A nanobody against a UPF0237 protein, swap by swap

Our starting design is a nanobody of 118 residues that sits across a mostly helical face of its target, the UPF0237 protein NCTC13149_01812 from Bacillota, or possibly one domain of it. All the structures and effects I describe are computed rather than measured, and real binding may differ.

The target sequence: MKAVITIIGKDKPGIVHESTGLLVKYNINIIDITQTILEDFFTMIMIVDISNLGDKFENLINDYDILSKNLSVKIKVMHEDIFNAMHKI

The starting nanobody: QVQLQESGGGLVQPGGSLRLSCAASGSISNILLIGWYRQVPGKERELVATITSGGNTNFADSARGRFTISRGNAKNTVYLQMNNLKPEDTAVYYCWSILRYDPGGDTWGQGTQVTVSS

This is the structural model for those sequences.
Amino acid sequence: MKAVITIIGKDKPGIVHESTGLLVKYNINIIDITQTILEDFFTMIMIVDISNLGDKFENLINDYDILSKNLSVKIKVMHEDIFNAMHKI
Amino acid sequence: QVQLQESGGGLVQPGGSLRLSCAASGSISNILLIGWYRQVPGKERELVATITSGGNTNFADSARGRFTISRGNAKNTVYLQMNNLKPEDTAVYYCWSILRYDPGGDTWGQGTQVTVSS
Repeated sequence: MKAVITIIGKDKPGIVHESTGLLVKYNINIIDITQTILEDFFTMIMIVDISNLGDKFENLINDYDILSKNLSVKIKVMHEDIFNAMHKI
Repeated sequence: QVQLQESGGGLVQPGGSLRLSCAASGSISNILLIGWYRQVPGKERELVATITSGGNTNFADSARGRFTISRGNAKNTVYLQMNNLKPEDTAVYYCWSILRYDPGGDTWGQGTQVTVSS
């Protein structure tokens, strides 16, 4: 069971450190990660293993929503099922 | 584990200022995000201000421009400076944090009362 986490916004120190810190809170392992700077924008996509998250997926979303405001970036957390449904169209 | 203890609440006149302190103890290096919520009786707790370990801050719209949040030099104390206080700011203010290795929930202080009245 996987989730896709996307982060985009103006590049600043600490985005990777703080955003991956929430994965440590939930003991979530990163399956794959890609990161680049496009012009002045930081972009990152993480595929993460949420198999052990249990009923805490909404907590993960809420924590990233708070963090996104502190970092002034846009963070989307997408369950594998929602991601797969979007790509079937 | 982390323990949070608030101080600095009290009675203040409209237009006045207060500085709240939150002393953190225990495994403080595990703090990912720390800040302040407030609660008016009969209402849900609402976020006021937050700060990351890297110093990035966020404020509720009701607080932006009047309140500031900072960490002390030793990083074990978080301050909420509240300026131009209004009667609507009357609430119990709680220090709040989320931690590495603690998926079960948030960490809360016991609260400190702020009363803005003439």

Numbering runs straight along each chain, with no antibody scheme. In the binder's CDR1, Leu32 rests on the target's Gly21 and Leu22, and Leu33 on its Ile66. CDR2 supplies the hydrogen bonds: Thr50 and the backbone of Asn56 bond to the target's Asn70, while Thr52 and the backbone of Gly54 bond to its Glu18. Asn58, also in CDR2, lies against the target's Lys69 and Asn70.

In CDR3, Trp96 meets the target's Ile66, Ile98 its Asp63, Arg100 and Tyr101 its Val24, and Pro103 its Tyr26. The binder's Asp106 sits near the target's Asp63, acid beside acid. Each variant is made from the best design so far, which I call the baseline, and compared with it.

We begin with L32I and R100K, and this variant is predicted to bind more strongly than the starting design. The binder's Ile32 covers the target's Gly21 and Leu22, as the leucine did, and Lys100 lies on the target's Val24, as the arginine did. A target glycine leaves an open patch of helix that a hydrophobic side chain can cover, and isoleucine may fit it more snugly. With the partners unchanged, though, the contacts don't explain the gain or say which swap brings it. Both go into the baseline.

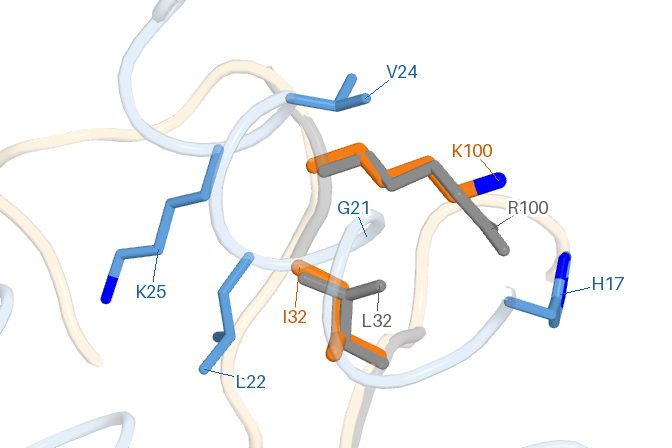
L32I and R100K beside the target's Gly21, Leu22 and Val24, with old side chains gray, new ones orange and target residues blue. Dashes in these pictures mark polar contacts in a single prediction; the text counts only contacts that most of the models share.

Under S53R and D102Y, the predicted affinity falls sharply. The binder's Ser53 only grazes the target's His17 and Glu18, and its Asp102 only grazes Lys25. After the swaps, the variant has no reliable placement on the target, so we have no new contacts to read. Both replacements are bulkier, and the pair makes the binder more positive near a target lysine, which could matter. We keep the baseline.

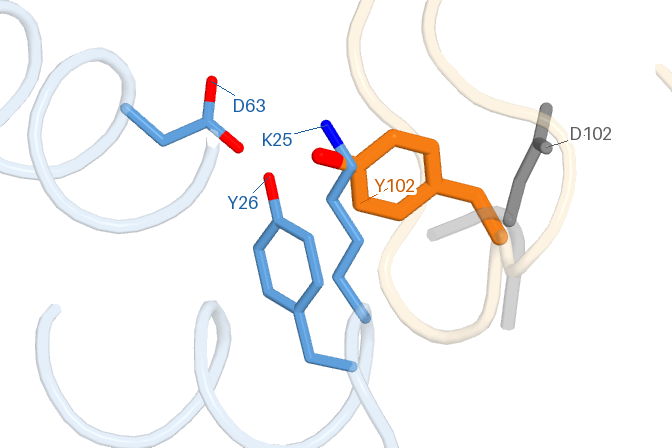
D102Y, overlaid on the earlier pose, near the target's Lys25, Tyr26 and Asp63.

The computed binding call for I32G with Y101G is a large loss. These swaps strip away the binder side chains that cover the target's Gly21, Leu22 and Val24, and no dependable pose remains. Glycine buries very little surface and loosens a loop, so I suspect we lose both packing and shape.

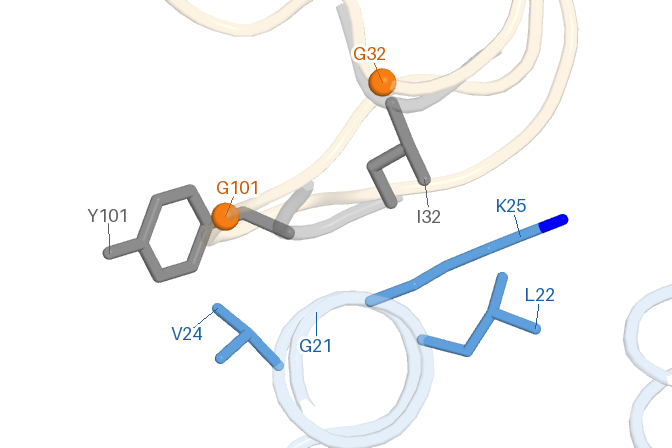
Y101G and I32G, overlaid on the earlier pose, by the target's Gly21, Leu22, Val24 and Lys25.

For this binder, P103G with D106G is expected to hinder binding severely. Removing the binder's Asp106 should relieve repulsion from the target's Asp63, but we also lose the proline ring that lies on the target's Tyr26. The variant cannot be positioned with confidence. Perhaps the added glycines leave CDR3 too floppy for any electrostatic relief to count.

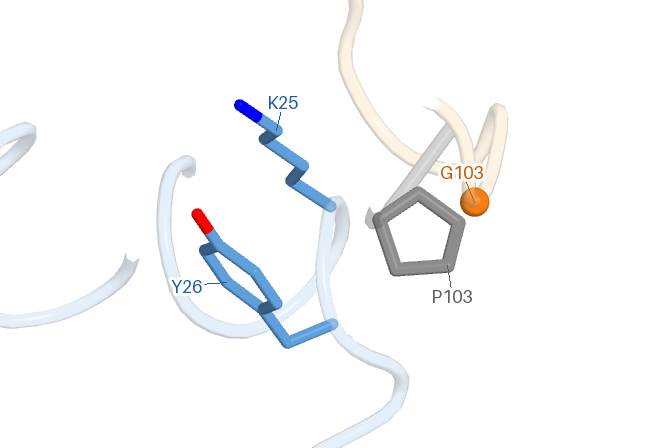
P103G, overlaid on the earlier pose, next to the target's Lys25 and Tyr26.

Put I32F and T50A in the binder, and the prediction is a far poorer binder than the baseline. Its position on the target becomes uncertain. Phenylalanine may be too large where isoleucine meets the target's Gly21 and Leu22, and alanine lacks the hydroxyl that Thr50 offers the target's Asn70. Either could be responsible.

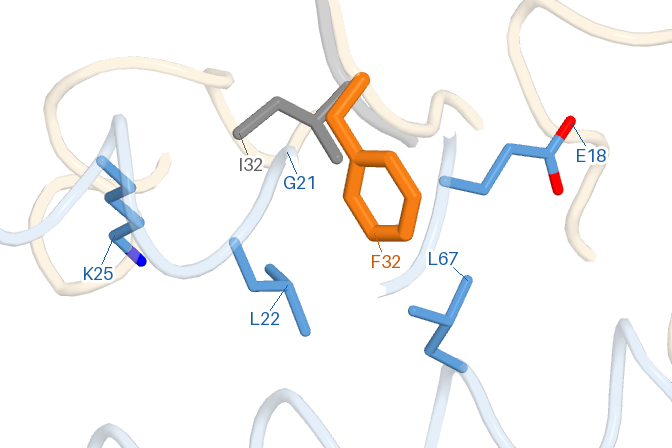
I32F, overlaid on the earlier pose, among the target's Glu18, Gly21, Leu22, Lys25 and Leu67.

With T50I and T57N, the modelled complex weakens greatly. No convincing arrangement emerges. The binder's Thr57 hardly reaches the target's Lys69 and Asn70, whereas Thr50 hydrogen-bonds to Asn70. Isoleucine keeps threonine's branching but cannot bond through its side chain. Losing that hydroxyl is a plausible cause, as it is with alanine, although each comes with a second swap.

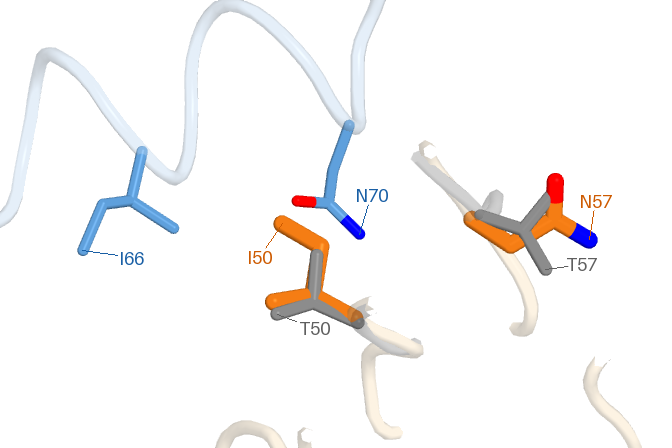
T50I and T57N, overlaid on the earlier pose, near the target's Ile66 and Asn70.

Next we assess S53Y with G54L, and this variant is predicted to bind about as strongly as the baseline. The binder's Leu54 keeps glycine's backbone hydrogen bond to the target's Glu18 and adds packing against His17 and Glu18. Tyr53 makes a backbone bond to Glu18, which the serine only brushed. So there seems to be room for uncharged bulk here, but the extra contacts bring no clear benefit, and the baseline stands.

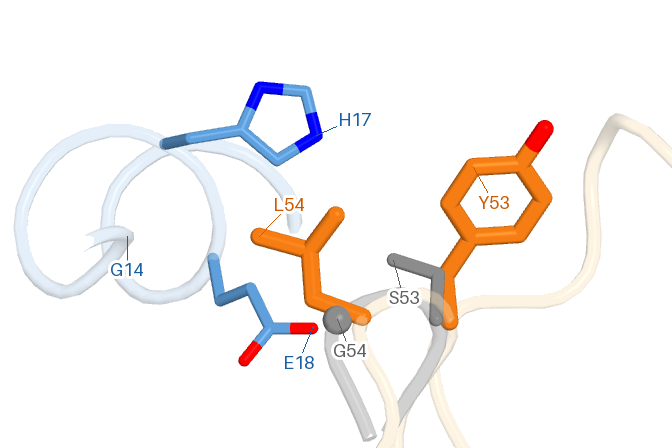
G54L and S53Y beside the target's Gly14, His17 and Glu18.

Under N56G and P103S, the computed affinity moves downward. The binder's Gly56 still bonds through its backbone to the target's Asn70, but the asparagine's packing on Leu71 is gone. Ser103 gives up proline's contact with the target's Tyr26 and makes backbone hydrogen bonds with Lys25 and Lys56 instead. The binder's Leu33 also comes against the target's Asn70. My reading is that these additions do not repay the lost packing, so we leave both swaps behind.

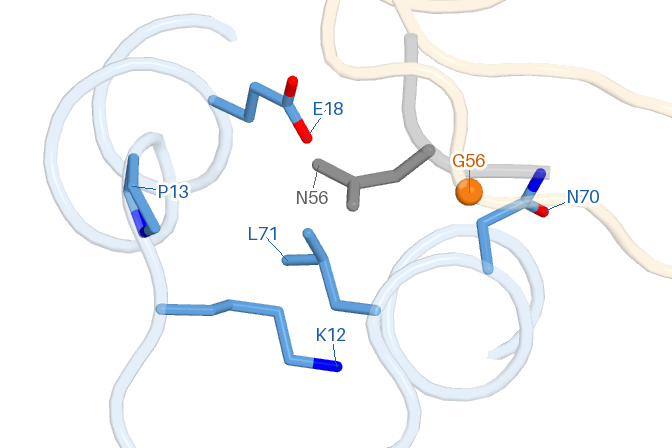
N56G among the target's Lys12, Pro13, Glu18, Asn70 and Leu71.

For T57V with N58V, the predicted verdict on binding is a heavy loss. The binder's Asn58 lies against the target's Lys69 and Asn70, with Thr57 at the fringe, and the variant finds no trustworthy pose. Valines put purely hydrocarbon side chains beside a charge and an amide, which probably suits this polar edge poorly.

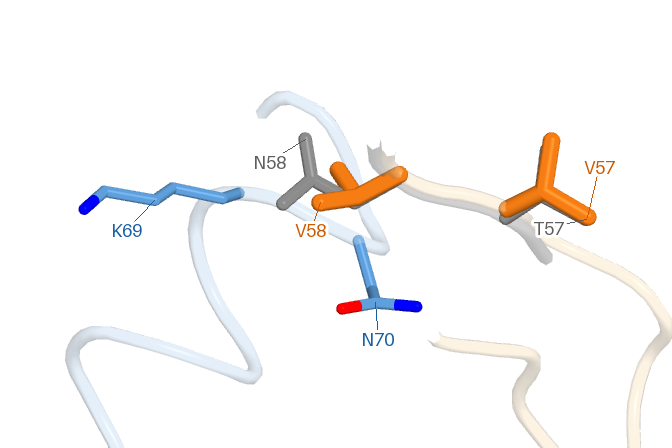
N58V and T57V by the target's Lys69 and Asn70.

P103I, on its own, is predicted to hinder binding badly. The binder's Ile103 still packs against the target's Tyr26, so the contacts alone don't explain it. Proline, however, also restrains the backbone, and its ring sits well on aromatic faces. A need for that particular shape would fit the glycine and serine variants too.

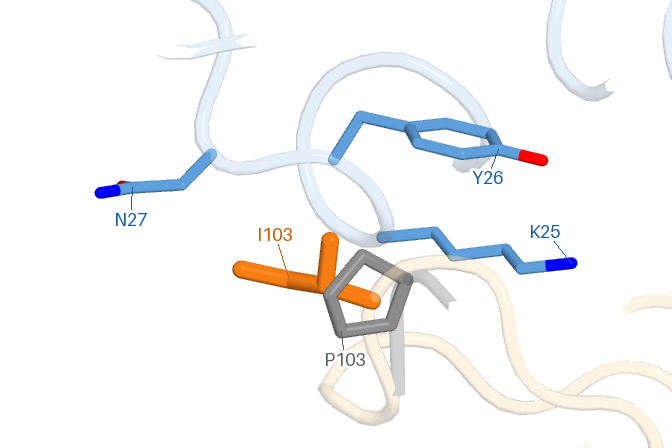
P103I beside the target's Lys25, Tyr26 and Asn27.

Now T52N and N56S: by prediction, a much poorer binder than the baseline. The binder's Thr52 hydrogen-bonds to the target's Glu18 and nestles against both Glu18 and Asn70, while Asn56 reaches the target's Leu71. The replacements are still polar, yet the pose is no longer well defined. Polarity alone appears insufficient, since asparagine places its bonding groups differently from threonine, and serine has less reach than asparagine.

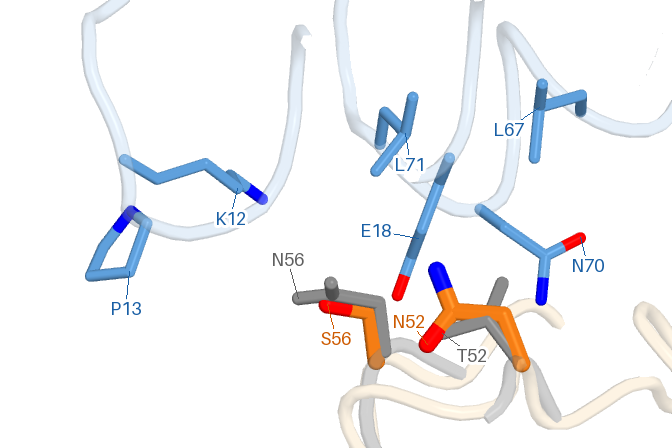
T52N and N56S, overlaid on the earlier pose, near the target's Glu18, Asn70 and Leu71.

Owing to T52H and Y101Q, the complex is expected to be far weaker. It has no settled geometry. Histidine may crowd the space that the binder's Thr52 fills between the target's Glu18 and Asn70, and glutamine takes away the aromatic ring covering the target's Val24. We cannot divide the cost between them.

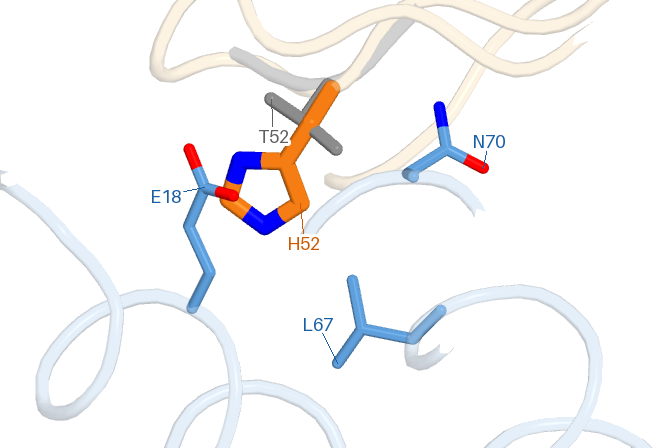
T52H, overlaid on the earlier pose, by the target's Glu18, Leu67 and Asn70.

When we assess T50I together with P103I, the variant is predicted to bind far less strongly than the baseline. It lacks both the hydroxyl facing the target's Asn70 and the proline on the target's Tyr26, and it cannot be placed reliably. Since P103I is costly by itself, we learn little more about the binder's position 50.

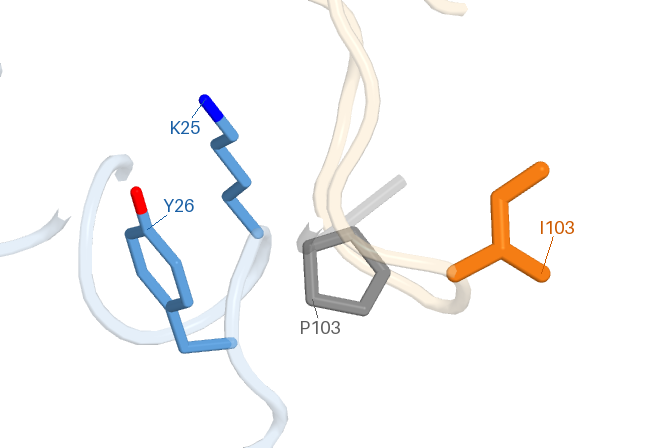
P103I, overlaid on the earlier pose, next to the target's Lys25 and Tyr26.

Under S53R and D102R, the modelled affinity drops steeply. Light contacts with the target's His17, Glu18 and Lys25 give way to an uncertain pose. The binder's Arg102 would put a positive charge near the target's Lys25, where there was an acid. But the earlier variant with S53R also loses that acid, so the two explanations remain entangled.

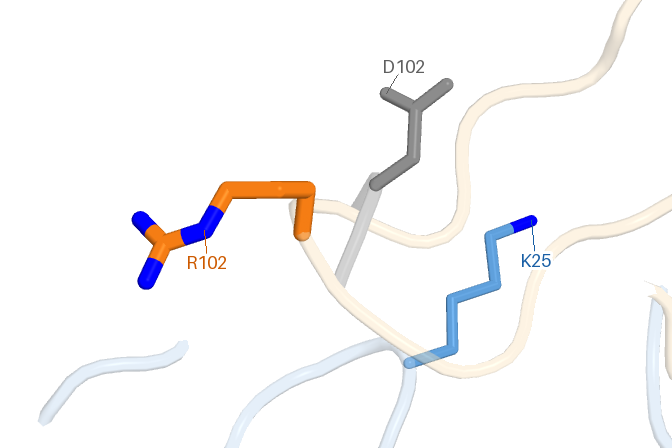
D102R, overlaid on the earlier pose, near the target's Lys25.

The computed call for G54K alone is a large loss of binding. The binder's Gly54 bonds through its backbone to the target's Glu18, and you might expect a lysine to welcome that acid, yet no credible pose results. Leucine is tolerated here, at least alongside Tyr53, so size alone is an unlikely explanation. The positive charge may be the trouble, close to the target's His17 and the loop before it.

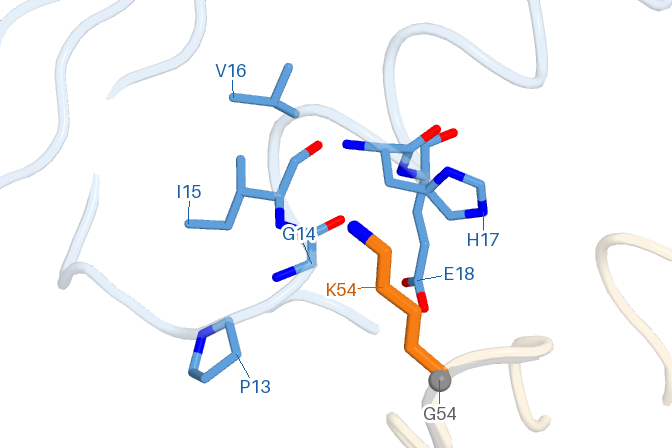
G54K, overlaid on the earlier pose, along the target's stretch from Pro13 to Glu18.

For this binder, N56H with L99N is predicted to help binding. The binder's His56 keeps the backbone bond to the target's Asn70 and the packing on Leu71. It also packs against the target's Lys12 and Asn70 and hydrogen-bonds to the backbone of Pro13. An imidazole offers both a flat surface and bonding nitrogens, which suits this meeting of loop and helix. The binder's Asn99 only skims the target's Lys25, as the leucine did. The contacts point toward histidine, though neither swap is tested alone, and both join the baseline.

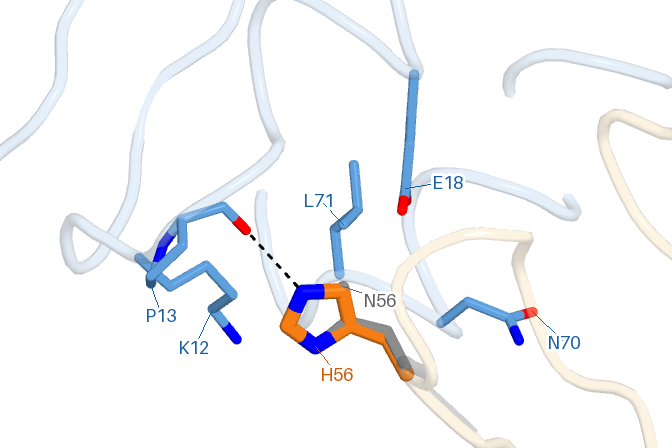
N56H among the target's Lys12, Pro13, Glu18, Asn70 and Leu71.

Then D102E in the binder: likely a better binder than the baseline, as predicted. In that baseline, the binder's Asp102 has a backbone-to-backbone hydrogen bond with the target's Lys25, whereas Glu102 has only slight contact with it. So the contacts don't account for the gain. The longer side chain keeps the negative charge and may let CDR3 settle more comfortably. We carry it forward.

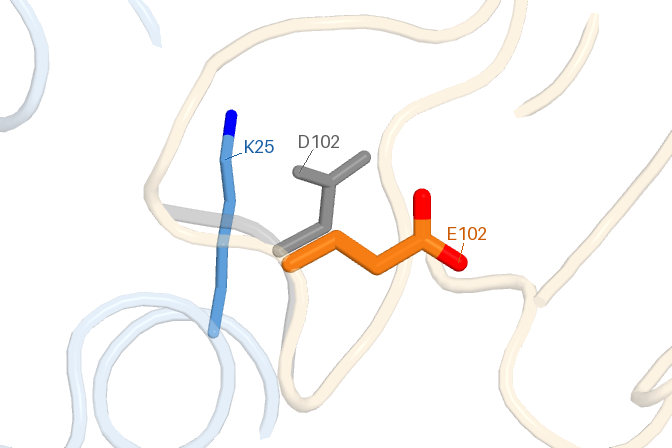
D102E next to the target's Lys25.

With G104L, the predicted complex weakens drastically. The binder's Gly104 is scarcely in touch with the target's Lys56, but with leucine there the binder has no clear placement. Glycine allows backbone angles that leucine resists, and the turn after Pro103 may need them. The baseline stays.

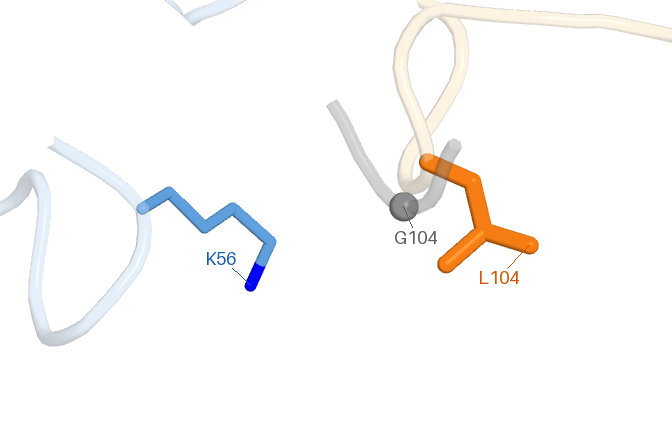
G104L, overlaid on the earlier pose, near the target's Lys56.

That leaves our best design, carrying L32I, N56H, L99N, R100K and D102E: QVQLQESGGGLVQPGGSLRLSCAASGSISNIILIGWYRQVPGKERELVATITSGGHTNFADSARGRFTISRGNAKNTVYLQMNNLKPEDTAVYYCWSINKYEPGGDTWGQGTQVTVSS

It is predicted to bind far better than the starting design, with moderate confidence in the interface. Most original contacts persist. The binder's Leu33 now rests on the target's Leu67, its Ile98 also meets Lys25, and its Asp106 forms a salt bridge with Lys25 while remaining near Asp63.

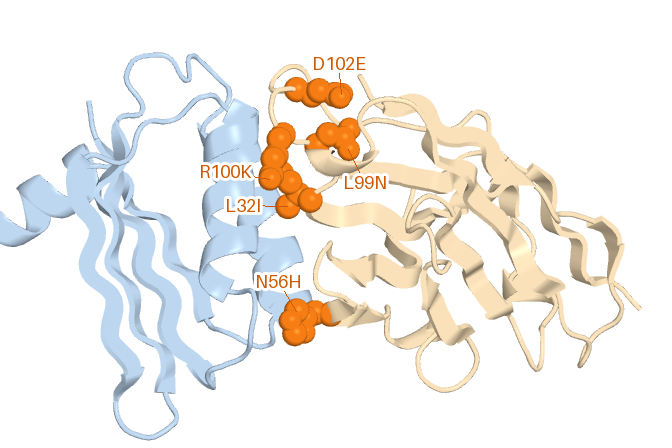
The whole final complex, with the target pale blue, the binder pale orange and side chains that differ from the start as orange spheres.

So what does this target want? Around its Glu18 and Asn70, the predictions favor compact hydrogen-bonding side chains, the binder's Thr50 and Thr52, with polar Asn58 alongside and His56 reaching toward the target's Lys12, Pro13 and Leu71. On the hydrophobic patches, they favor the binder's Ile32 over the target's Gly21 and Leu22, and Lys100 and Tyr101 over its Val24. Much of that evidence comes from paired swaps. The binder's Leu33, Trp96 and Ile98 add packing but are never varied.

Single swaps give the firmer advice: the predictions favor glutamate over aspartate at the binder's position 102, proline at 103 against the target's Tyr26, and glycine at 104. They argue against lysine at 54, isoleucine at 103 and leucine at 104, and, less directly, against arginine at 53, losing the acid at 102, or replacing packing side chains with glycine.